How does a binder grip a surface where exposed strand backbone runs between histidines and side chains of both charges? That was the problem posed by this site on a SpoIIE family protein phosphatase. Every structure and outcome here came from a prediction model, and no binding was measured.

The target sequence: MRVDLASRAPHARKHGTTFAESWQSADGATIVAVGSVPAGIDPVVVSDLLRTGARALVTSSKALGIALGAMDRVVRNHAREHRDDDLAAAVVLFAFAPDGQDLDVAGAGQLHAALIDGSGKQHPLHGRGGALGTGIEPKDLVEHVHLRRDDLVVAATVALDHGWWDSGLRTAEALLHRADAHDASAAVVARE

The starting nanobody, numbered sequentially rather than by an antibody scheme: QVQLVESGGGLVQAGGSLRLSCAASGRAVSDFDVGWFRQAQGKEREFVATIRKDRDITYYTNSVKGRFTISRDDATNTVYLQMNSLKPEDTAIYYCAAEEVEESTGPVEADGADYWGQGTQVTVSS

A model of the two together, with the target as the first chain:
Amino acid sequence: MRVDLASRAPHARKHGTTFAESWQSADGATIVAVGSVPAGIDPVVVSDLLRTGARALVTSSKALGIALGAMDRVVRNHAREHRDDDLAAAVVLFAFAPDGQDLDVAGAGQLHAALIDGSGKQHPLHGRGGALGTGIEPKDLVEHVHLRRDDLVVAATVALDHGWWDSGLRTAEALLHRADAHDASAAVVARE
Amino acid sequence: QVQLVESGGGLVQAGGSLRLSCAASGRAVSDFDVGWFRQAQGKEREFVATIRKDRDITYYTNSVKGRFTISRDDATNTVYLQMNSLKPEDTAIYYCAAEEVEESTGPVEADGADYWGQGTQVTVSS
């Protein structure tokens, strides 16, 4: 898999209220995580907890649902401890099989994720479910996708603009640029 | 004017396998998101699996993941549920359901399903 990541943070900060990261799990899967904390008392702190938590919790392609459950609990506990009634958080997790033919998706909260086929048609991923920290059971809704050669898999904290795909420069940075985004993250993943 | 007919249920020993079929008539099964639900005696109906009309994207409840496989055959207009490694707790009436959506975004929900089959009994003995 070819993984393309982009992130923008305000005020010369290293990390904003969003993230996009990738790593390999112990079972050889390529993991991609995109997250957003658009509201709350400490959104940068919560975003950092989710970013580091995802990396620690997703140790195999089979761990996506369990990891989301744990992240939901982290967000709930943080909101309660800090009396943060406005905390909003979202994450999407991709696990690409080592052969690049299969994808598992799990997520919670409002993020833009889609499979885009070779014709440019978008197939929404993670279209249902509640926000992190609300006690919703996101681990029960793992999506399974068989990938084709020309597929792109995209996750972003900004809307997926059809003009981005039509432009031919189909990178995560171009997506954020077209959105004029200042605190945002995206991942664009292709089969090689 | 869509009809769904389940078949393939029966009595099976724990550890065994069954394949359920949901044959659709009236319209192509590929026009719908199709799901399986089950209801055990004295319990609420629960979600089992969905296959989306687009790209055959699938969903499973955790208790069946790795044991059950949902699939679709457009040539026979049928959706299947292959059930392996069956357990006594899988005993239930299994229902096929179809949801007509303009754009598929997630699993079939019981409240959103437009068409239901009559159900087929699956009994797993110890």

At the outset, the binder's CDR2 lay along the target strand from E143 to H146, while CDR3 reached toward target P124 and R128. From here on, residues belong to the binder unless marked as the target's. Each mutant was built on, and compared with, the best design so far, called the reference.

## Mutant 1: R52->G + R55->Q + T105->I

R52 and R55 formed salt bridges with target E143 and D151, respectively, and T105 shared a backbone hydrogen bond with target G127. Checked in silico, the trio looked like a major downgrade. The model could not place the mutant reliably. Losing the arginines was a plausible cause, although no single substitution could be blamed.

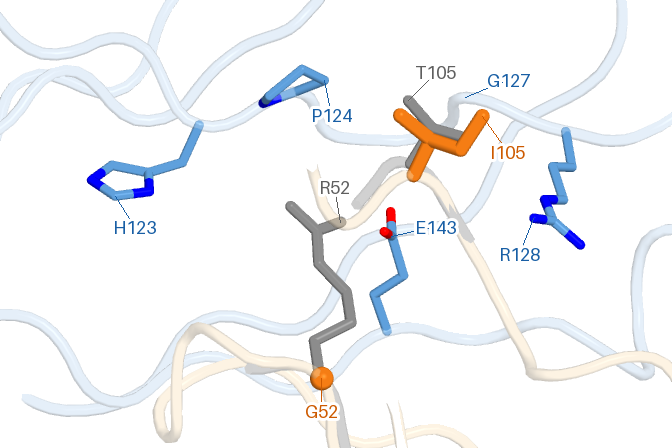
T105->I and R52->G are laid onto the earlier pose, with old side chains gray, new ones orange, and target H123, P124, G127, R128 and E143 blue. The close-ups each come from a single predicted structure, whose polar contacts are dashed; only those that persist from model to model count as bonds in the text.

## Mutant 2: Y59->R

Y59, in CDR2, rested against target E143 and hydrogen-bonded to it. Per the model, arginine probably enhanced recognition, and this became the reference. R59 only grazed target D140 and V142, but framework F47 settled against target D140, and D54 and E103 gained salt bridges to target K121. Bonds to target H123, G127 and R128 were lost. Positive charge may have suited this acidic patch.

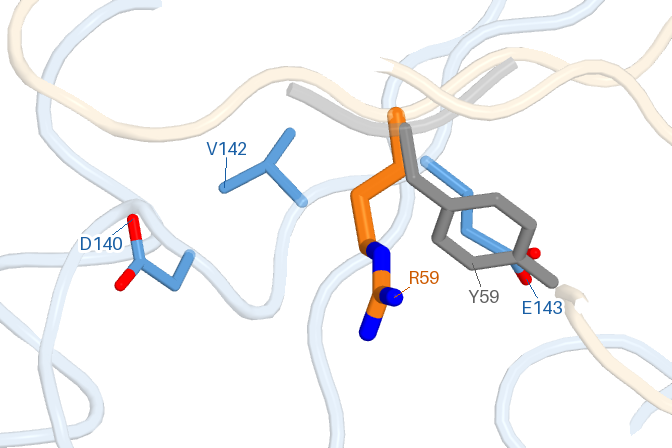
Y59->R is shown with target D140, V142 and E143.

## Mutant 3: V29->I

V29, in CDR1, had no lasting contact with the target. With isoleucine, the binder was expected to hold about as tightly as the reference, so valine stayed. I29 also made no steady contact, which probably explained the indifference.

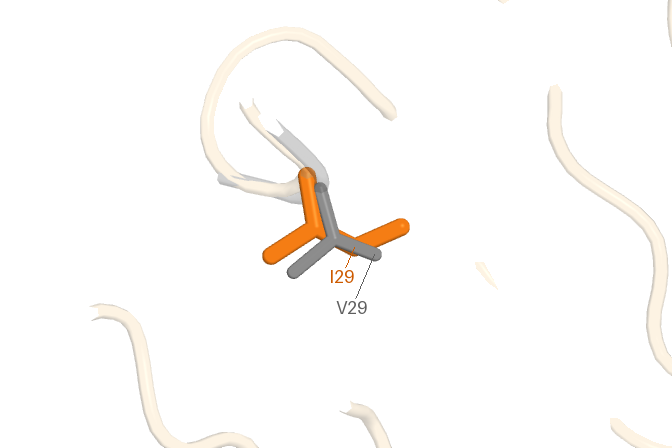
V29->I is shown with no target residue near enough to draw.

## Mutant 4: R52->K

R52 both paired with target E143 and hydrogen-bonded to the backbone of target P124. When lysine was introduced, predicted binding weakened. K52 kept the salt bridge but not the hydrogen bond, and E103 lost its bridge to target K121. Charge alone seemed insufficient, perhaps because arginine's broad guanidinium group could serve both partners at once.

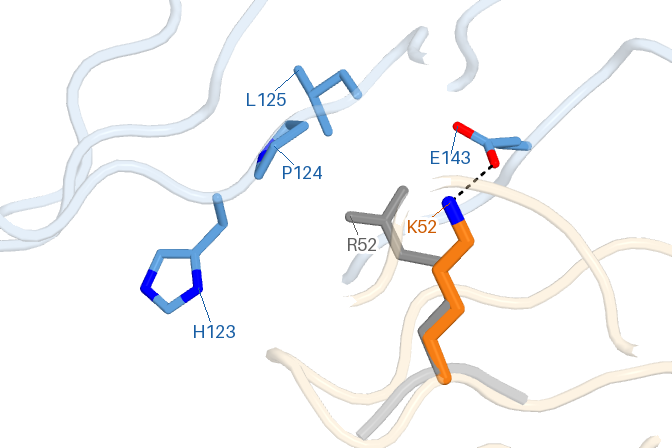
R52->K appears beside target H123, P124, L125 and E143.

## Mutant 5: D54->Y

D54, in CDR2, formed a salt bridge with target K121. In the computed comparison, tyrosine looked like a wash and was not kept. Y54 lay against target K121 and H123, while E103 lost its bridge to that lysine. Aromatic packing may have offset the missing charge pairs.

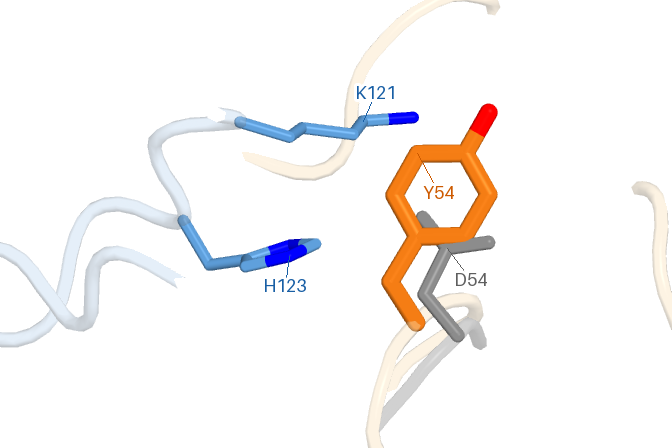
D54->Y is shown with target K121 and H123.

## Mutant 6: R55->P + T58->A + P107->I

R55 bonded to target D151 and the backbone of target H146, T58 paired backbones with target H144, and P107 brushed target E143. The model suggested that these substitutions severely impaired recognition. No dependable arrangement emerged. Proline may have both removed R55's contacts and bent CDR2, but its effect was not isolated.

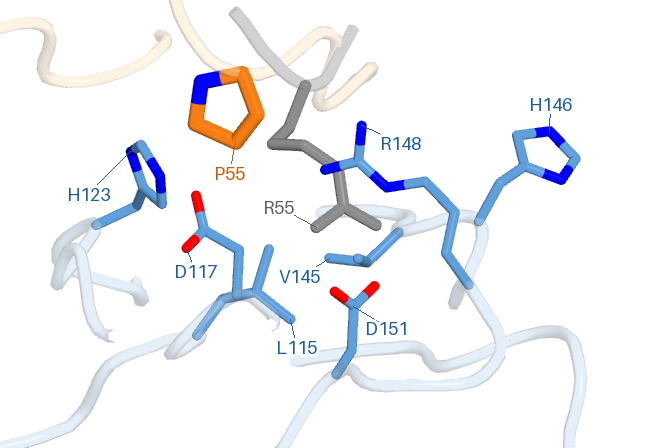
R55->P appears among target L115, H123, H146, R148 and D151.

## Mutant 7: R52->V + D54->W + S104->I

R52 held target P124 and E143, D54 paired with target K121, and S104 in CDR3 skimmed target P124. Following these substitutions, the binder was predicted to bind far less tightly. Its position was too uncertain to read contacts from, although trading charged groups for hydrophobic ones plausibly left target charges unpartnered.

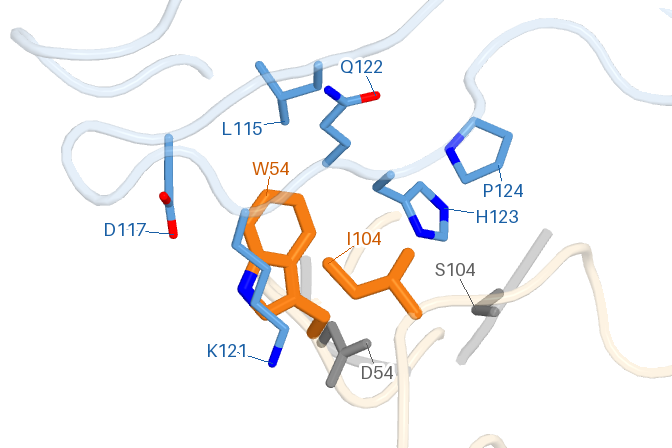
D54->W and S104->I are shown near target K121, Q122, H123 and P124.

## Mutant 8: R52->T + R59->Y + T105->S

R52 linked target P124 and E143, R59 grazed target D140 and V142, and T105 leaned on target P124. When all three were replaced, modelled binding was greatly weakened. Y59 recovered its hydrogen bond to target E143, and S105 and E109 bonded to target R128, but T52 found no steady partner and F47 left target D140. Losing R52 while undoing Y59->R probably outweighed the gains.

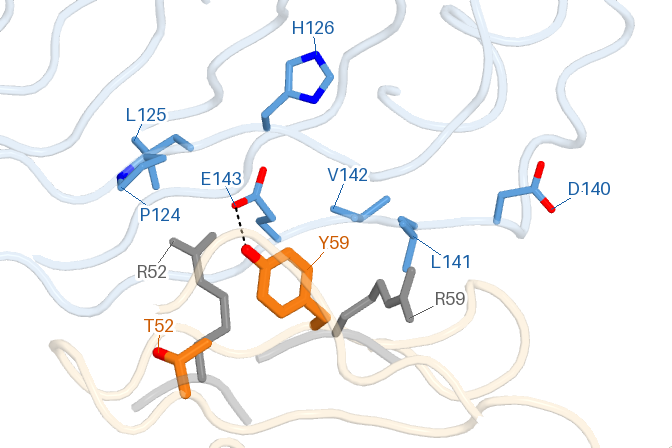
R59->Y and R52->T appear with target P124, D140, V142 and E143.

## Mutant 9: R52->N + T58->S + S104->R

R52 bonded to target P124 and E143, T58 to the backbone of target H144, and S104 skimmed target P124. In silico, this combination looked like a steep downgrade. S58 preserved the backbone bond, but neither N52 nor R104 engaged the target, and F47's packing and E103's salt bridge disappeared. The missing R52 was again the likeliest culprit.

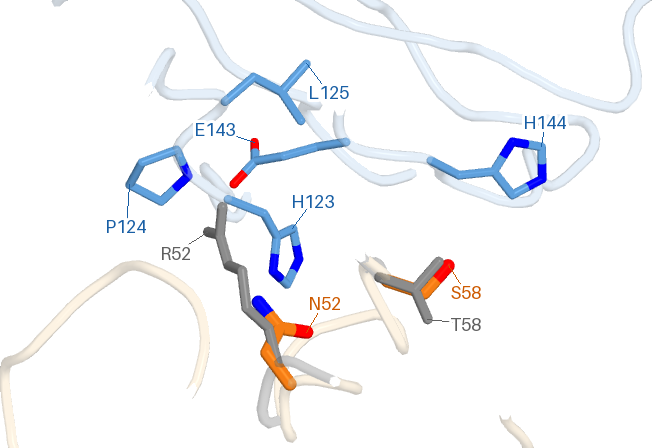
T58->S and R52->N are shown near target P124, E143 and H144.

## Mutant 10: R55->M

R55 lay against target L115, H123 and the like-charged R148, while bonding to target D151 and the backbone of target H146. According to the model, methionine probably impaired recognition severely. M55 retained only the packing with target L115 and H123. A long nonpolar chain apparently could not replace arginine's charged, hydrogen-bonding tip.

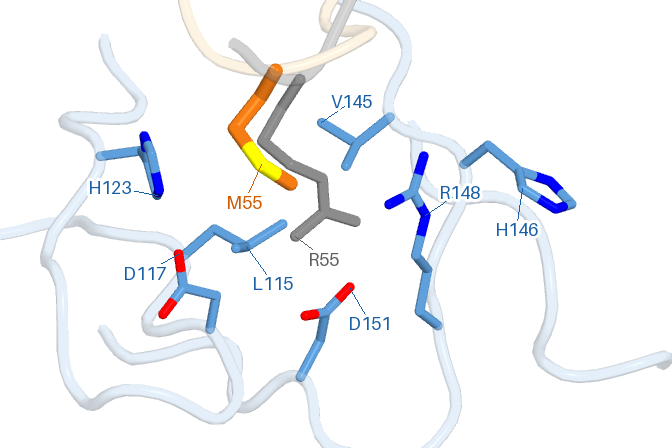
R55->M appears among target L115, H123, H146, R148 and D151.

## Mutant 11: I57->R + T58->Y + T105->F

I57 nestled against target E143 and V145, T58 paired with target H144, and T105 touched target P124. With these substitutions, the binder was expected to hold far less tightly. All three new residues made contacts, and R57 even hydrogen-bonded to the backbone of target P124. However, R55 lost its bond to target H146, and the bridges to target K121 vanished. The added bulk may have shifted CDR2.

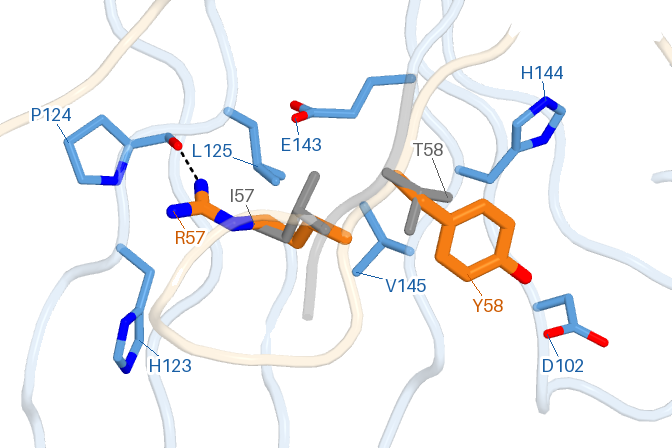
I57->R and T58->Y are shown with target P124, E143, H144 and V145.

## Mutant 12: D56->E

D56, in CDR2, only brushed target H144. When glutamate was introduced, predicted binding was essentially unchanged, and the reference stood. E56 made the same glancing contact, while framework N62 slipped off target K139. A longer acid seemed to offer nothing new.

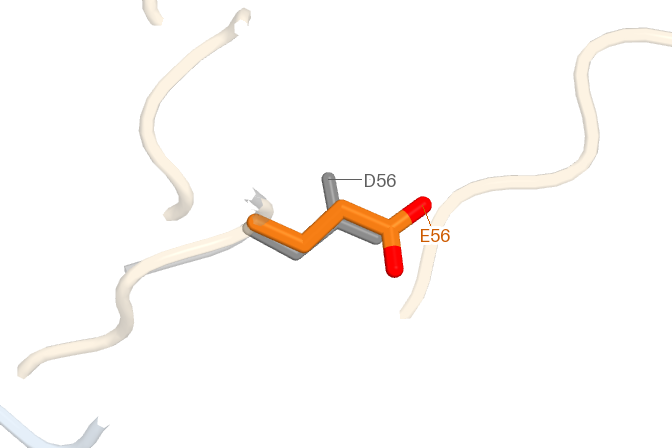
D56->E is shown with no target residue within drawing range.

## Mutant 13: D56->I

The same aspartate, at the edge of target H144, became isoleucine. Checked computationally, this looked like an upgrade, and I56 joined R59 in the reference. It rested against target H146 and formed a backbone hydrogen bond with it, although E103 lost its bridge to target K121. Beta-branched residues favor extended backbones, so isoleucine may have helped lengthen the strand pairing.

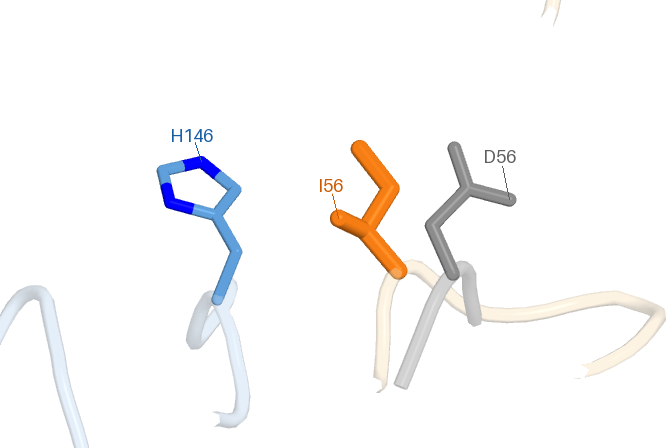
D56->I appears beside target H146.

## Mutant 14: D31->E + D54->Q + T105->S

D31 in CDR1 had no steady partner, D54 paired with target K121, and T105 skimmed target P124 and H126. Per the model, the set probably impaired recognition. E31 stayed unengaged, Q54 and S105 made only light contacts, and E103 regained its bridge to target K121. These contacts did not clearly explain the decline.

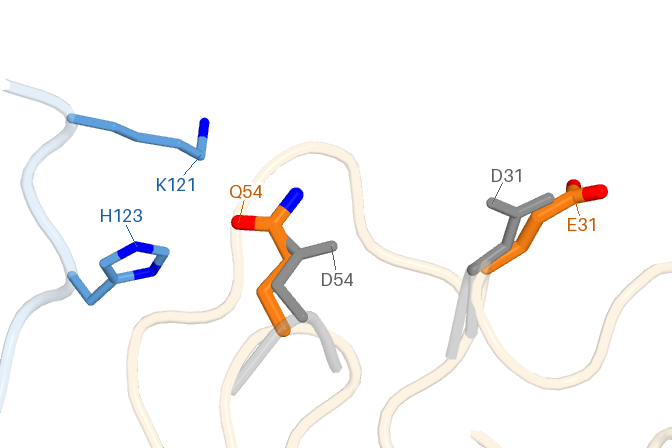
D54->Q and D31->E are shown with target K121 and H123.

## Mutant 15: T58->K + S104->P + T105->Y

T58 paired backbones with target H144, while S104 and T105 lightly touched target P124. Following these substitutions, the binder was predicted to bind much less tightly. No trustworthy complex was obtained, so the cause remained open.

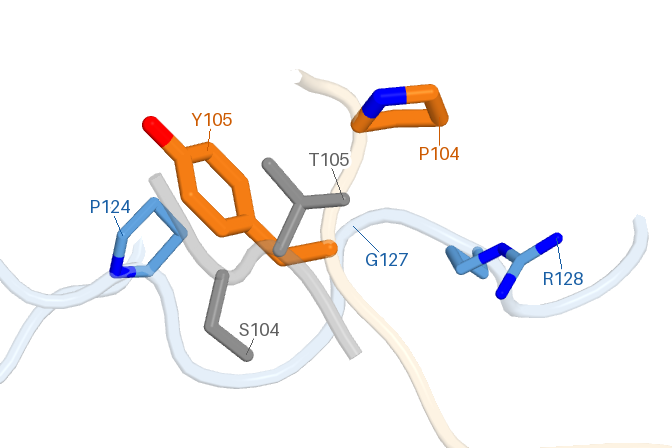
T105->Y and S104->P appear near target P124, G127 and R128.

## Mutant 16: D54->Q

Here D54, the salt-bridge partner of target K121, was changed alone. With glutamine in place, modelled binding was left about the same, and the reference stood. Q54 hydrogen-bonded to that lysine, N62 gained a bond to target D140, and T105 settled onto target P124. Charge at position 54 seemed dispensable, which pointed to the other substitutions, or the combination, in mutant 14.

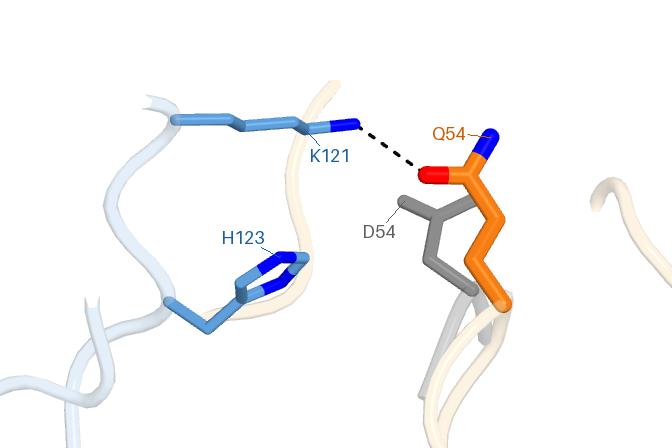
D54->Q is shown with target K121 and H123.

## Mutant 17: I57->W

I57 sat against target E143 and V145, amid the paired stretch of CDR2. In silico, tryptophan looked like a drastic downgrade. The model found no convincing placement, perhaps because the indole ring was too large to let the strands meet.

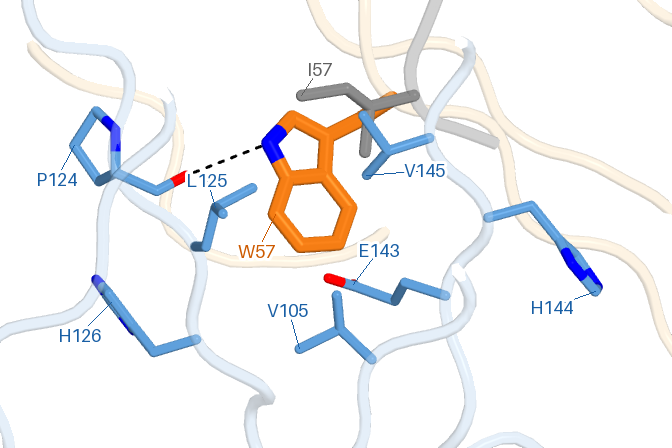
I57->W appears among target P124, L125, E143, H144 and V145.

## Mutant 18: A28->P + D54->Q + P107->G

A28 in CDR1 had no lasting contact, D54 paired with target K121, and P107 in CDR3 rested on target E143. The model indicated that these substitutions probably enhanced recognition, and all were kept. Neither P28 nor G107 steadily touched the target, Q54 hydrogen-bonded to target K121, and R55 drew away from target L115. R59 now formed a salt bridge with target D140 and lay against target R128 despite their like charges.

Since D54->Q alone had been neutral, the gain presumably required at least one of its companions. Glycine may have made room for R59, but that was not tested separately.

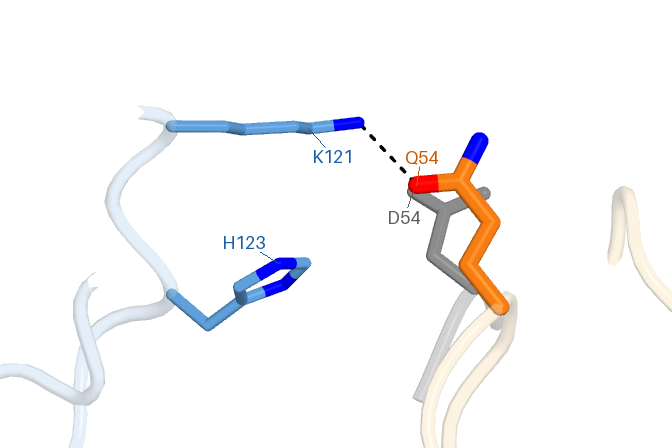
D54->Q appears beside target K121 and H123.

## What the target wanted

The best design was mutant 18, carrying A28->P + D54->Q + D56->I + Y59->R + P107->G. It was predicted to be far better than the start, with a confidently modelled interface.

Its sequence: QVQLVESGGGLVQAGGSLRLSCAASGRPVSDFDVGWFRQAQGKEREFVATIRKQRIITRYTNSVKGRFTISRDDATNTVYLQMNSLKPEDTAIYYCAAEEVEESTGGVEADGADYWGQGTQVTVSS

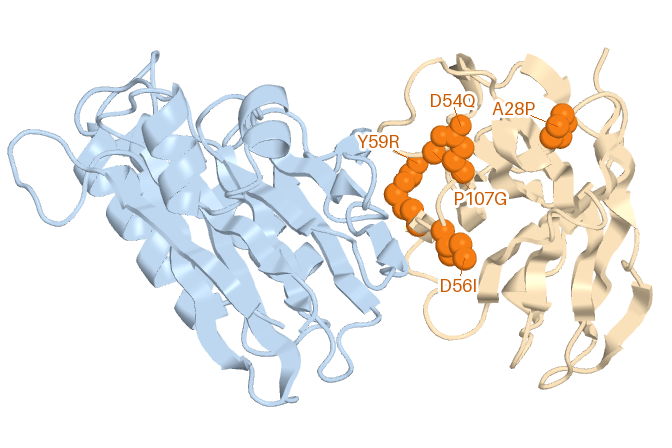
The whole final complex shows the target pale blue, the binder pale orange, and side chains that differ from the start as orange spheres.

The predictions favored an interface carried by CDR2. They called for arginine at position 52, reaching target E143 and the backbone of target P124, and at 55, reaching target D151 and the backbone of target H146. They favored backbone pairing from positions 56 and 58 to target H146 and H144, with isoleucine at 56 and 57. Arginine was preferred to tyrosine at 59, near target D140, whereas 54 accepted an acid, an amide or an aromatic ring beside target K121. Proline at 28 and glycine at 107 were supported only in combination.

The models disfavored replacing R52 or R55, even with a similar charge or length, and putting a bulky residue at 57. Above all, they favored a closely paired strand, with arginines that engaged both the target's acids and its backbone.